Side-chain replacements in a minibinder against an IPT/TIG domain protein

The starting design was an 89-residue minibinder that laid one strand along a strand of its target and rested two helices on the adjoining surface. The target was an IPT/TIG domain-containing protein from a marine sediment metagenome, or possibly one domain of it. Every structure and outcome described here was computed, and none was measured.

Target sequence: MAYTEITVQSPTIAGVIPTNAAATLSDGNRFINTGREFVMITNNGTVNPVVVTIPTPQTINNLTIQDPTVSVAKDGIIKIIGPFPPSIYNNPVGGTDENEVYVEYDQATDVLISVFRV

Starting design: SSEEESAEMFAILFRLFLEFFGAEFGSEEAFDEFDSGDMVYVEFSREALEEILESSSFQERVIENMGLDEEELREMLREFLDFLLGAMS

Predicted complex (target, then binder):
Amino acid sequence: MAYTEITVQSPTIAGVIPTNAAATLSDGNRFINTGREFVMITNNGTVNPVVVTIPTPQTINNLTIQDPTVSVAKDGIIKIIGPFPPSIYNNPVGGTDENEVYVEYDQATDVLISVFRV
Amino acid sequence: SSEEESAEMFAILFRLFLEFFGAEFGSEEAFDEFDSGDMVYVEFSREALEEILESSSFQERVIENMGLDEEELREMLREFLDFLLGAMS
């Protein structure tokens, strides 16, 4: 079980080659987060929306924060999501995939993800 | 450097793009100091993206914020569009 890493792009108006990746279901995707990153989800599927969950692994006095969910409609709809405050979304320092954010999906067929820092 | 300037221009253009879809920031610099509670969700189709980048209202907003002539504007918007379309494919 693993989250597949997405390389965070730093786009410019000249000279940055855009990349995307297929969304994965063997847990999801992950990216390094500093608080200035945005995620672009494209649902090229023709049957169902994709429901994207962004885990909030941090706790405050042992209380959990509810994970936000985002629905991306079928037929080529794009949604841009962000930024992700590290105090809420980053995996804890000293743990697995520290300083990264997880992105999870209820289905990933024909779903693309891109991550960029602004 | 020119790379830092190009990245800053992308950031300005991206903020203007998000604002066009109804995202609101407290000031022009607020994008860089975005509060933890204010996650932005912007949704569009490929057709809407192309229409917006070609719209006079969006282009006028870009010109006002960046001080570009028409040729510079056209080239910059083409690069922005190519980036977004490449990220979707």

Binder residues V40, V42 and F44 formed backbone hydrogen bonds with target G82, I80 and I78. The binder's first helix ran from the target loop at P11 to I13 across a hydrophobic patch formed by target F38, I80, F116 and V118. Its fourth helix reached from target I13 past P18 to M40 and I78. Each trial replaced binder residues in the best design so far and was compared with that design.

1. The first trial combined F14N and R46G. Binder F14, in the first helix, lay against target F38, I80, F116 and V118, while R46, in the second, grazed target I78. With these replacements made, binding was predicted to be far poorer. No reliable complex emerged, plausibly because a small polar amide could not cover the hydrophobic patch, although glycine may also have destabilized the second helix.

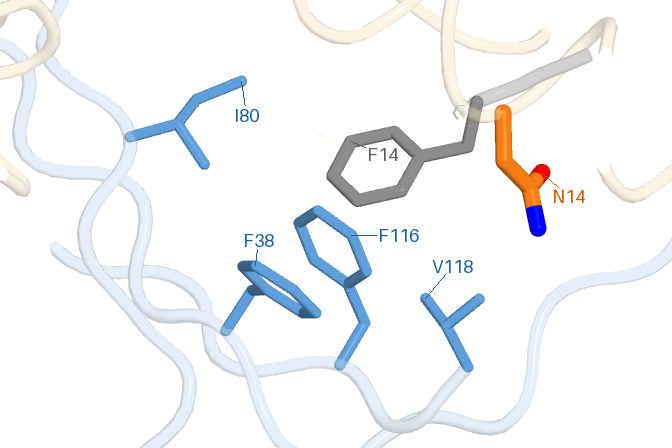
F14N overlaid on the earlier pose, with the old side chain gray, the new one orange, and target F38, I80, F116 and V118 blue. Only one of the repeated predictions is pictured each time, with dashes for its possible hydrogen bonds; the discussion ignores those that don't recur across predictions.

2. Y41M altered a strand residue resting on target V70 and I81, and S45L a loop residue at the fringe of target I77 and I78. The pair greatly weakened predicted binding. The binder's placement became uncertain. Flexible methionine may have supported the strand less well than tyrosine, or leucine may have disturbed the loop.

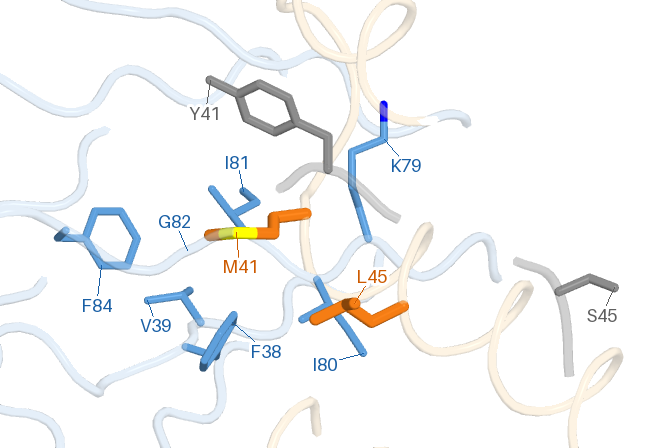
Y41M and S45L overlaid on the earlier pose, near target K79, I80, I81 and G82.

3. Y41R and E43I both fell in the binder's strand, where Y41 met target V70 and I81, and E43 touched target I77 and formed a salt bridge with K79. I read the prediction as a large loss for binding. No dependable pose was found. Isoleucine could not keep the salt bridge, and arginine may have added repulsion near target K79.

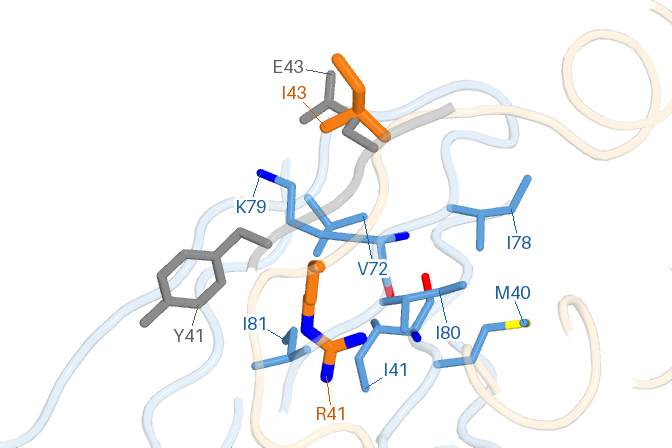
Y41R and E43I overlaid on the earlier pose, near target I78, K79, I80 and I81.

4. E3S was paired with F44D. Binder E3, early in the first helix, brushed target T12, whereas F44 covered target I78 and I80 from the strand. For this variant, binding was expected to be much weaker than the starting design's. Its contacts could not be assigned, but burying a carboxylate against isoleucines seemed the likelier cause.

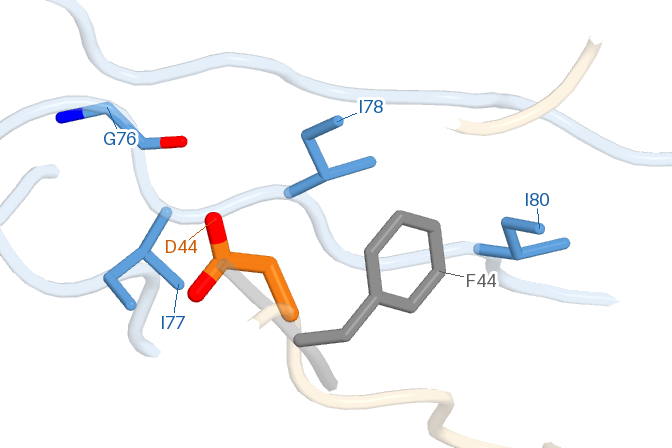
F44D beside target G76, I77, I78 and I80.

5. E3I and L18F changed opposite ends of the first helix, where E3 skimmed target T12 and L18 leaned on target F38. With both present, the binder's modelled hold loosened sharply. No trustworthy arrangement remained to explain this, though a rigid ring may have been too bulky for the space that leucine filled.

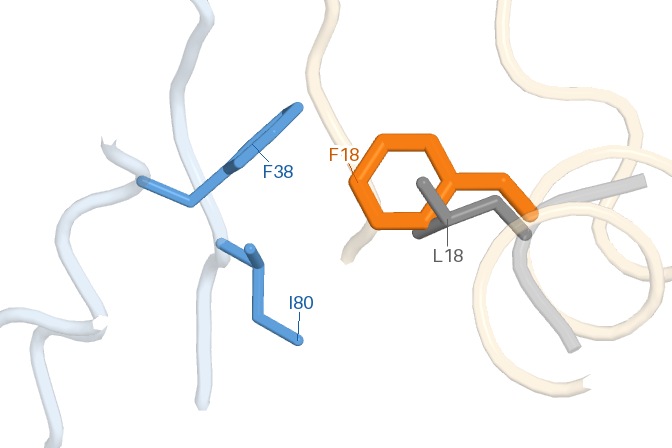
L18F beside target F38 and I80.

6. F10N replaced a first-helix ring lying on target P11 and T12, and M88Y a fourth-helix side chain touching target I78. Predicted affinity turned out far lower. The binder found no well-defined position. Loss of nonpolar cover over the target loop was a plausible reason, as was crowding by the stiffer tyrosine.

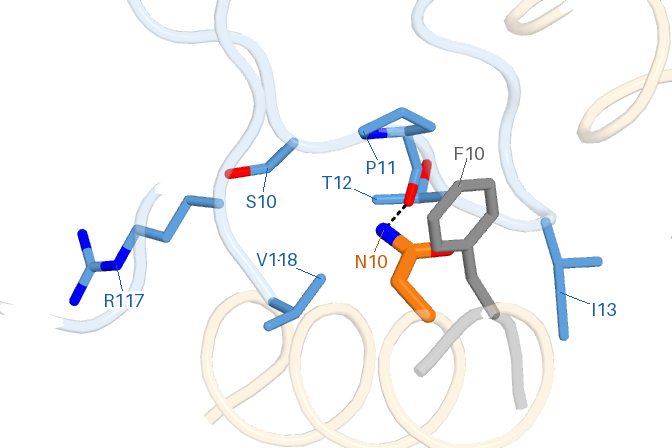
F10N among target P11, T12, I13 and V118.

7. E79V and L84F both lay in the fourth helix, where E79 rested on target I13 and L84 only just reached target M40. Once these were made, binding was predicted to be better, and both were carried forward. Binder V79 kept the contact with target I13, and binder F84 engaged target M40, I80 and F116. Binder F10 also gained target V118, and M88 gained target M40. The ring probably filled hydrophobic space that leucine had left open, although valine may also have suited its nonpolar neighbour better than glutamate.

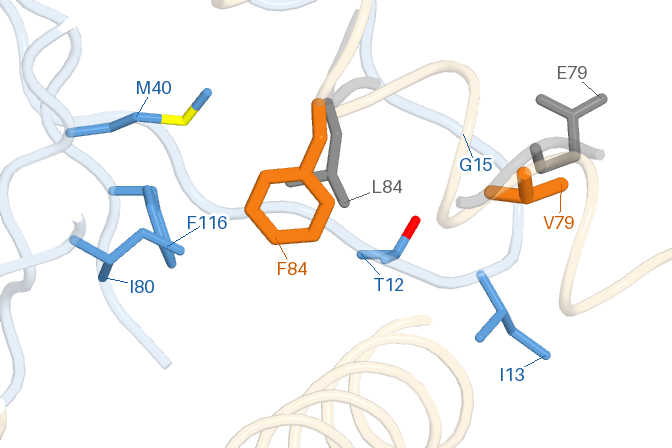
L84F and E79V with target I13, M40, I80 and F116.

8. M9F changed a first-helix residue lying on target I13, and V40S a strand residue bonded through its backbone to target G82. Together they weakened predicted binding. Both contacts survived, and binder M39 and Y41 gained target P68 and K79 respectively, but binder F10 lost target V118. These shifts offered no clear explanation; serine's lower preference for strands may have mattered.

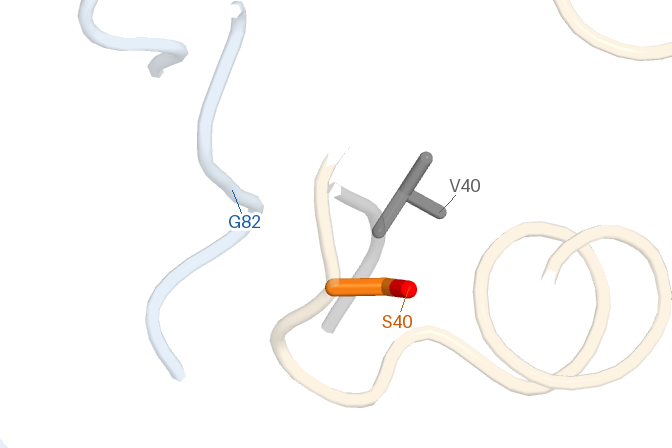
V40S beside target G82.

9. F34Y and F44Y each added a hydroxyl, one to a loop ring touching target F38 and P83, the other to the strand ring on target I78 and I80. As I interpret the prediction, this was a heavy loss. Binder Y44 retained its contacts, but Y34 had no stable partner on the target, and binder F10 and M88 lost target V118 and M40 respectively. Either hydroxyl may have been costly to fit into nonpolar surroundings.

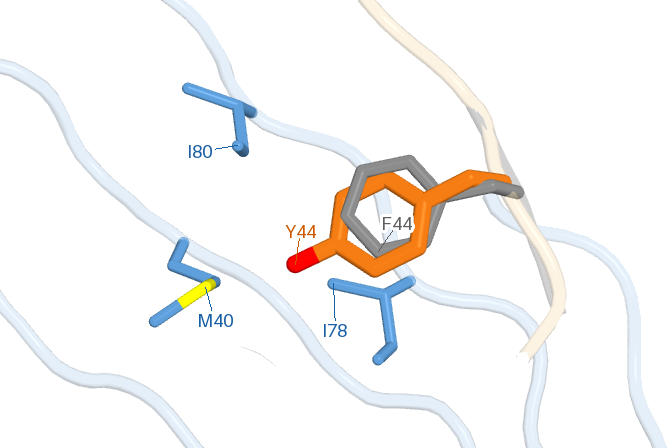
F44Y with target M40, I78 and I80.

10. E43D shortened the strand side chain that paired with target K79, and F84D replaced the binder ring seated on target M40, I80 and F116. Expected binding was far weaker than that of the best design so far. The complex could not be modelled with confidence. A charge in the hydrophobic patch was the likelier problem, though the shorter acid may also have strained the salt bridge.

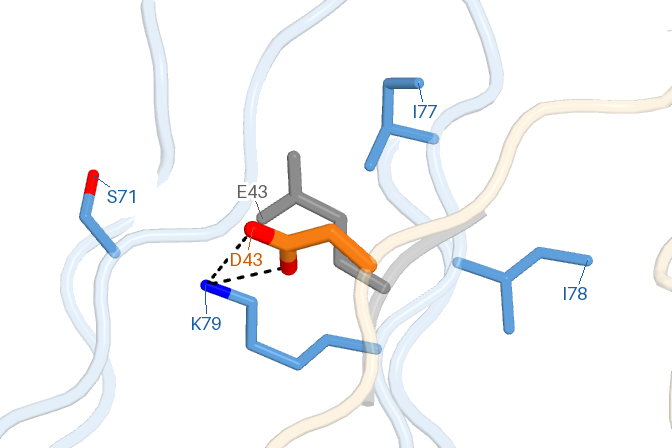
E43D near target S71, I77, I78 and K79.

11. F10E was combined with D38Y. Binder F10 spanned target P11, T12, I13 and V118, while the loop residue D38 made only glancing contact with target G82 and P83. With this pair in place, the computed hold slackened greatly. No credible pose resulted, probably because glutamate was a poor substitute for a ring on a largely nonpolar surface; the tyrosine's share was unknown.

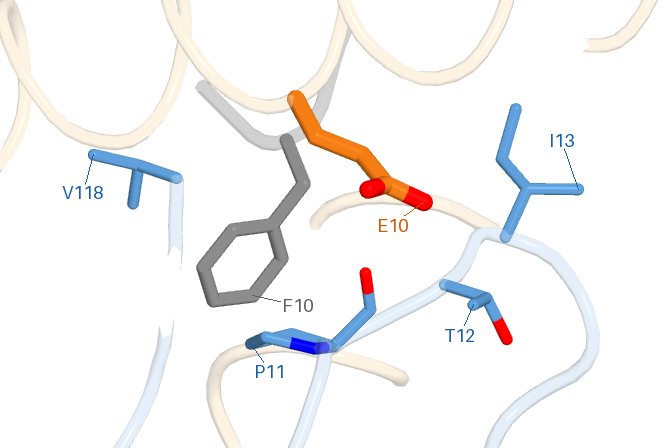
F10E among target P11, T12, I13 and V118.

12. E3Q altered the marginal contact with target T12, and F83K a fourth-helix ring set against target P11, P18 and F116. Computed affinity came out much lower. The binder could not be placed reliably. Aromatic rings stack well on prolines and on one another, and lysine presumably gave up that fit while introducing a charge.

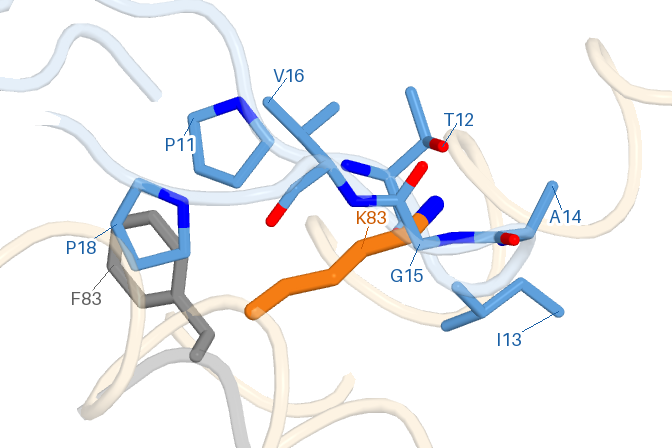
F83K overlaid on the earlier pose, near target P11, V16 and P18.

13. A11K and A87L enlarged alanines in the first and fourth helices. Binder A11 touched target V118, while A87 touched target M40 and hydrogen-bonded through its backbone to N20. With both made, binding was predicted to be better, and the pair was kept. Binder L87 preserved those contacts and added target P18, T19 and S114. K11 stayed on target V118 but approached the like charge of target R36, and binder S6 lost its side-chain hydrogen bonds to the target loop. Leucine's wider coverage may have outweighed these costs.

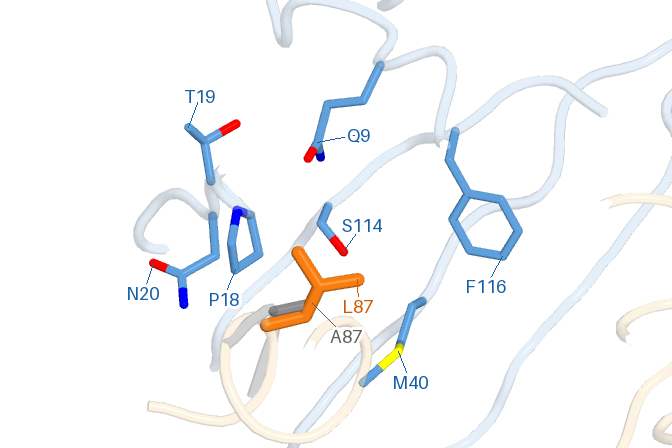
A87L among target P18, T19, N20, M40 and S114.

14. L13I and L87V introduced beta-branched residues into the helices. Binder L13 scarcely met target I13, whereas L87 covered target P18, T19, M40 and S114. The replacements weakened modelled binding. Binder I13 remained peripheral, and V87 lost target T19 while keeping the other contacts. Valine's shorter reach, or the lower helix preference of both new residues, could account for this.

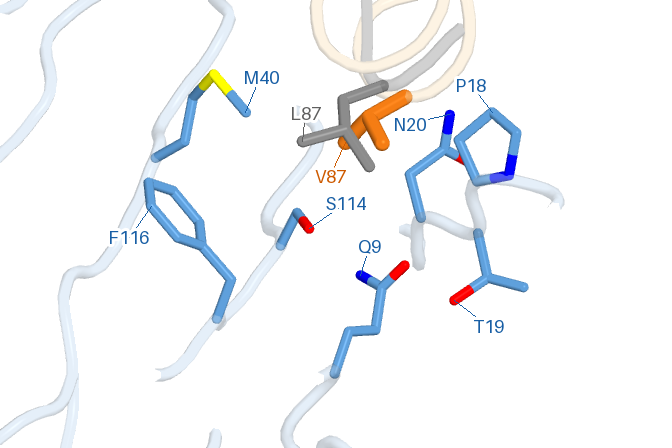
L87V among target P18, T19, M40 and S114.

15. M9Q replaced the first-helix methionine on target I13, and Y41T the strand tyrosine, which by then rested only on target I81. I took the prediction as a gain for binding, and both replacements were carried forward. Binder Q9 still met target I13, and T41 contacted target V70 and I81. Binder L87 gained target F116, and F34 took over from F31 on target V118. Threonine favors strands more than the methionine or arginine tried earlier and may have steadied this one, but its effect was not separated from glutamine's.

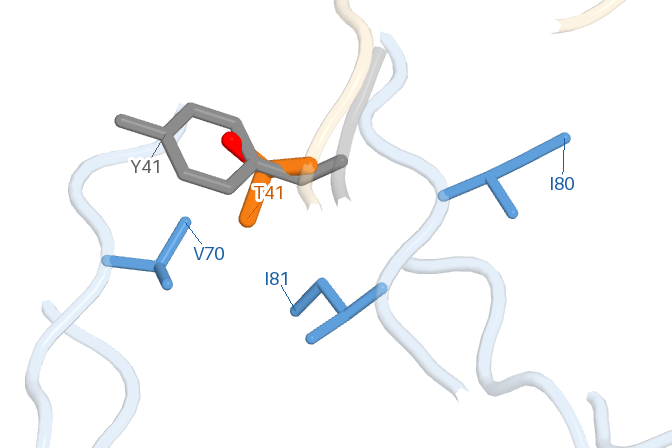
Y41T with target V70, I80 and I81.

16. L13V was tried with M39V. Binder L13 lay at the edge of target I13, and M39, in the loop before the strand, touched target P68, I81, G82 and F84. Binding was expected to be on par with the best design so far, which was retained. Binder V13 made no lasting contact, and V39 met target G82, F84 and Y89. Binder S6 regained hydrogen bonds to the target loop while F10 lost target V118, so small changes may have cancelled.

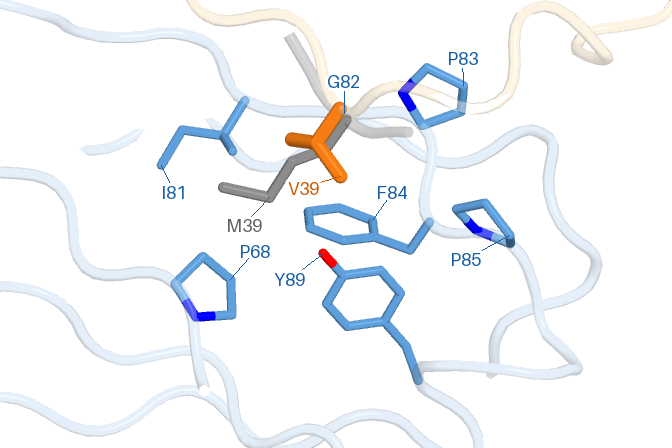
M39V near target P68, I81, G82, F84 and Y89.

17. F14Y modified the first-helix ring on target F38, I80, F116 and V118, and V79L the fourth-helix contact with target I13. Given both, the predicted hold loosened. Binder L79 kept its partner, but Y14 lost target I80, binder F84 and L87 lost target F116, and F10 lost target V118. The hydroxyl may have unsettled the shared hydrophobic patch, or the longer leucine may have shifted the fourth helix.

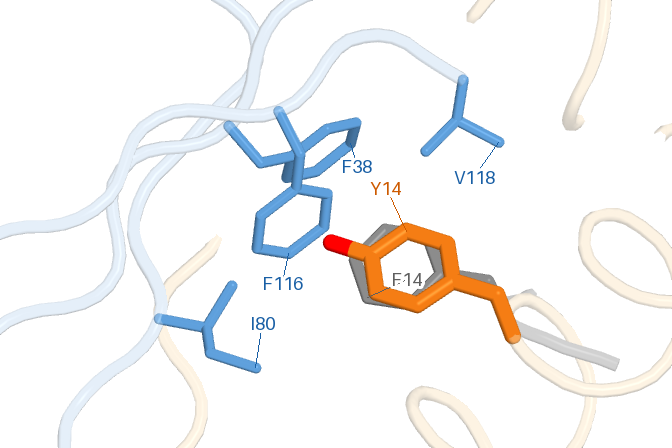
F14Y against target F38, I80, F116 and V118.

18. F10L was paired with M88Q. Binder F10 covered target P11 to I13 and V118, while M88 lay on target M40, T42 and I78, its backbone bonded to N44. Modelled affinity turned out far lower. No convincing complex was obtained. Leucine may have lacked the ring's breadth, or glutamine may have been too polar for the methionine's site.

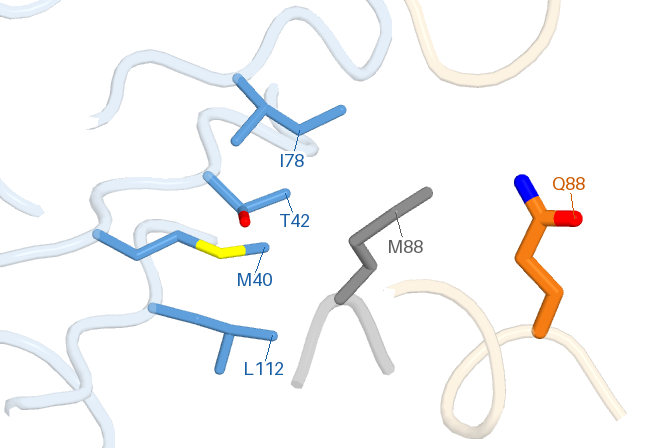
M88Q overlaid on the earlier pose, near target M40, T42, I78 and L112.

19. F44M replaced the strand ring on target I78 and I80, and M76W a fourth-helix residue on target I13. With these made, binding was predicted to be far poorer. Both new residues kept those contacts, but binder S6 lost its backbone bond to target I13, Q9 lost the same partner, and F10 lost target T12. Bulky tryptophan may have pushed the first helix off the target loop, although removing the ring may also have contributed.

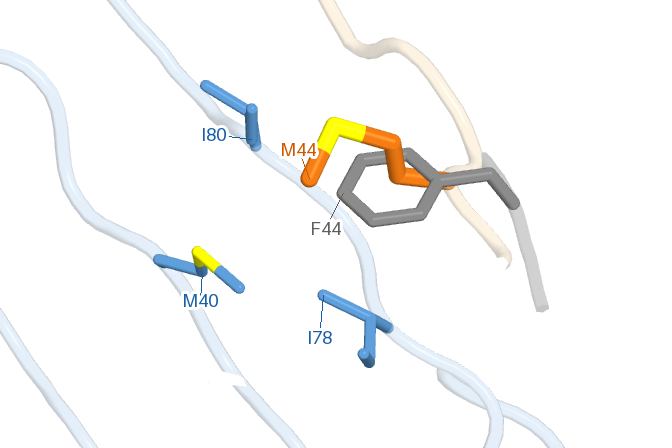
F44M with target M40, I78 and I80.

The best design overall came from trial 15. It carried M9Q, A11K, Y41T, E79V, L84F and A87L, had a confidently modelled interface, and was predicted to bind far better than the starting design.

Final design: SSEEESAEQFKILFRLFLEFFGAEFGSEEAFDEFDSGDMVTVEFSREALEEILESSSFQERVIENMGLDEEELREMLRVFLDFFLGLMS

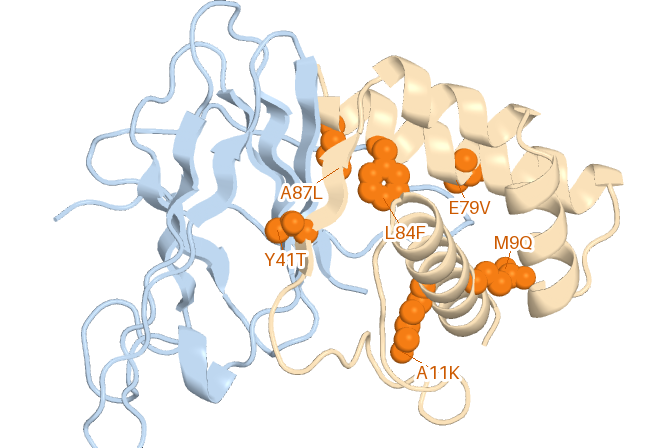
The final complex, with the target pale blue, the binder pale orange, and side chains that differ from the start as orange spheres.

Because replacements came in pairs, preferences at single positions remained inferences. The predictions favored broad hydrophobic coverage: phenylalanine at binder positions 14 and 84 over target I80 and F116, at 10 and 83 around target P11, at 44 on target I78, and at 34 by target F38 and P83. Leucine suited binder position 87, where it reached further than alanine or valine, and L18, M76 and M88 completed the nonpolar face. The favored binder strand paired with the target backbone from I78 to G82, with valine at 40, threonine at 41 and glutamate at 43 opposite target K79. Binder positions 9, 11, 39 and 79 accepted changes in size or polarity.

The predictions argued against placing charged or polar groups at the phenylalanine sites, even a tyrosine hydroxyl, and against exchanging those rings for leucine or methionine where this was tried. Added bulk at binder positions 18, 76 and 88 also accompanied large predicted losses, whereas the enlargements at 84 and 87, which reached additional target surface, accompanied gains.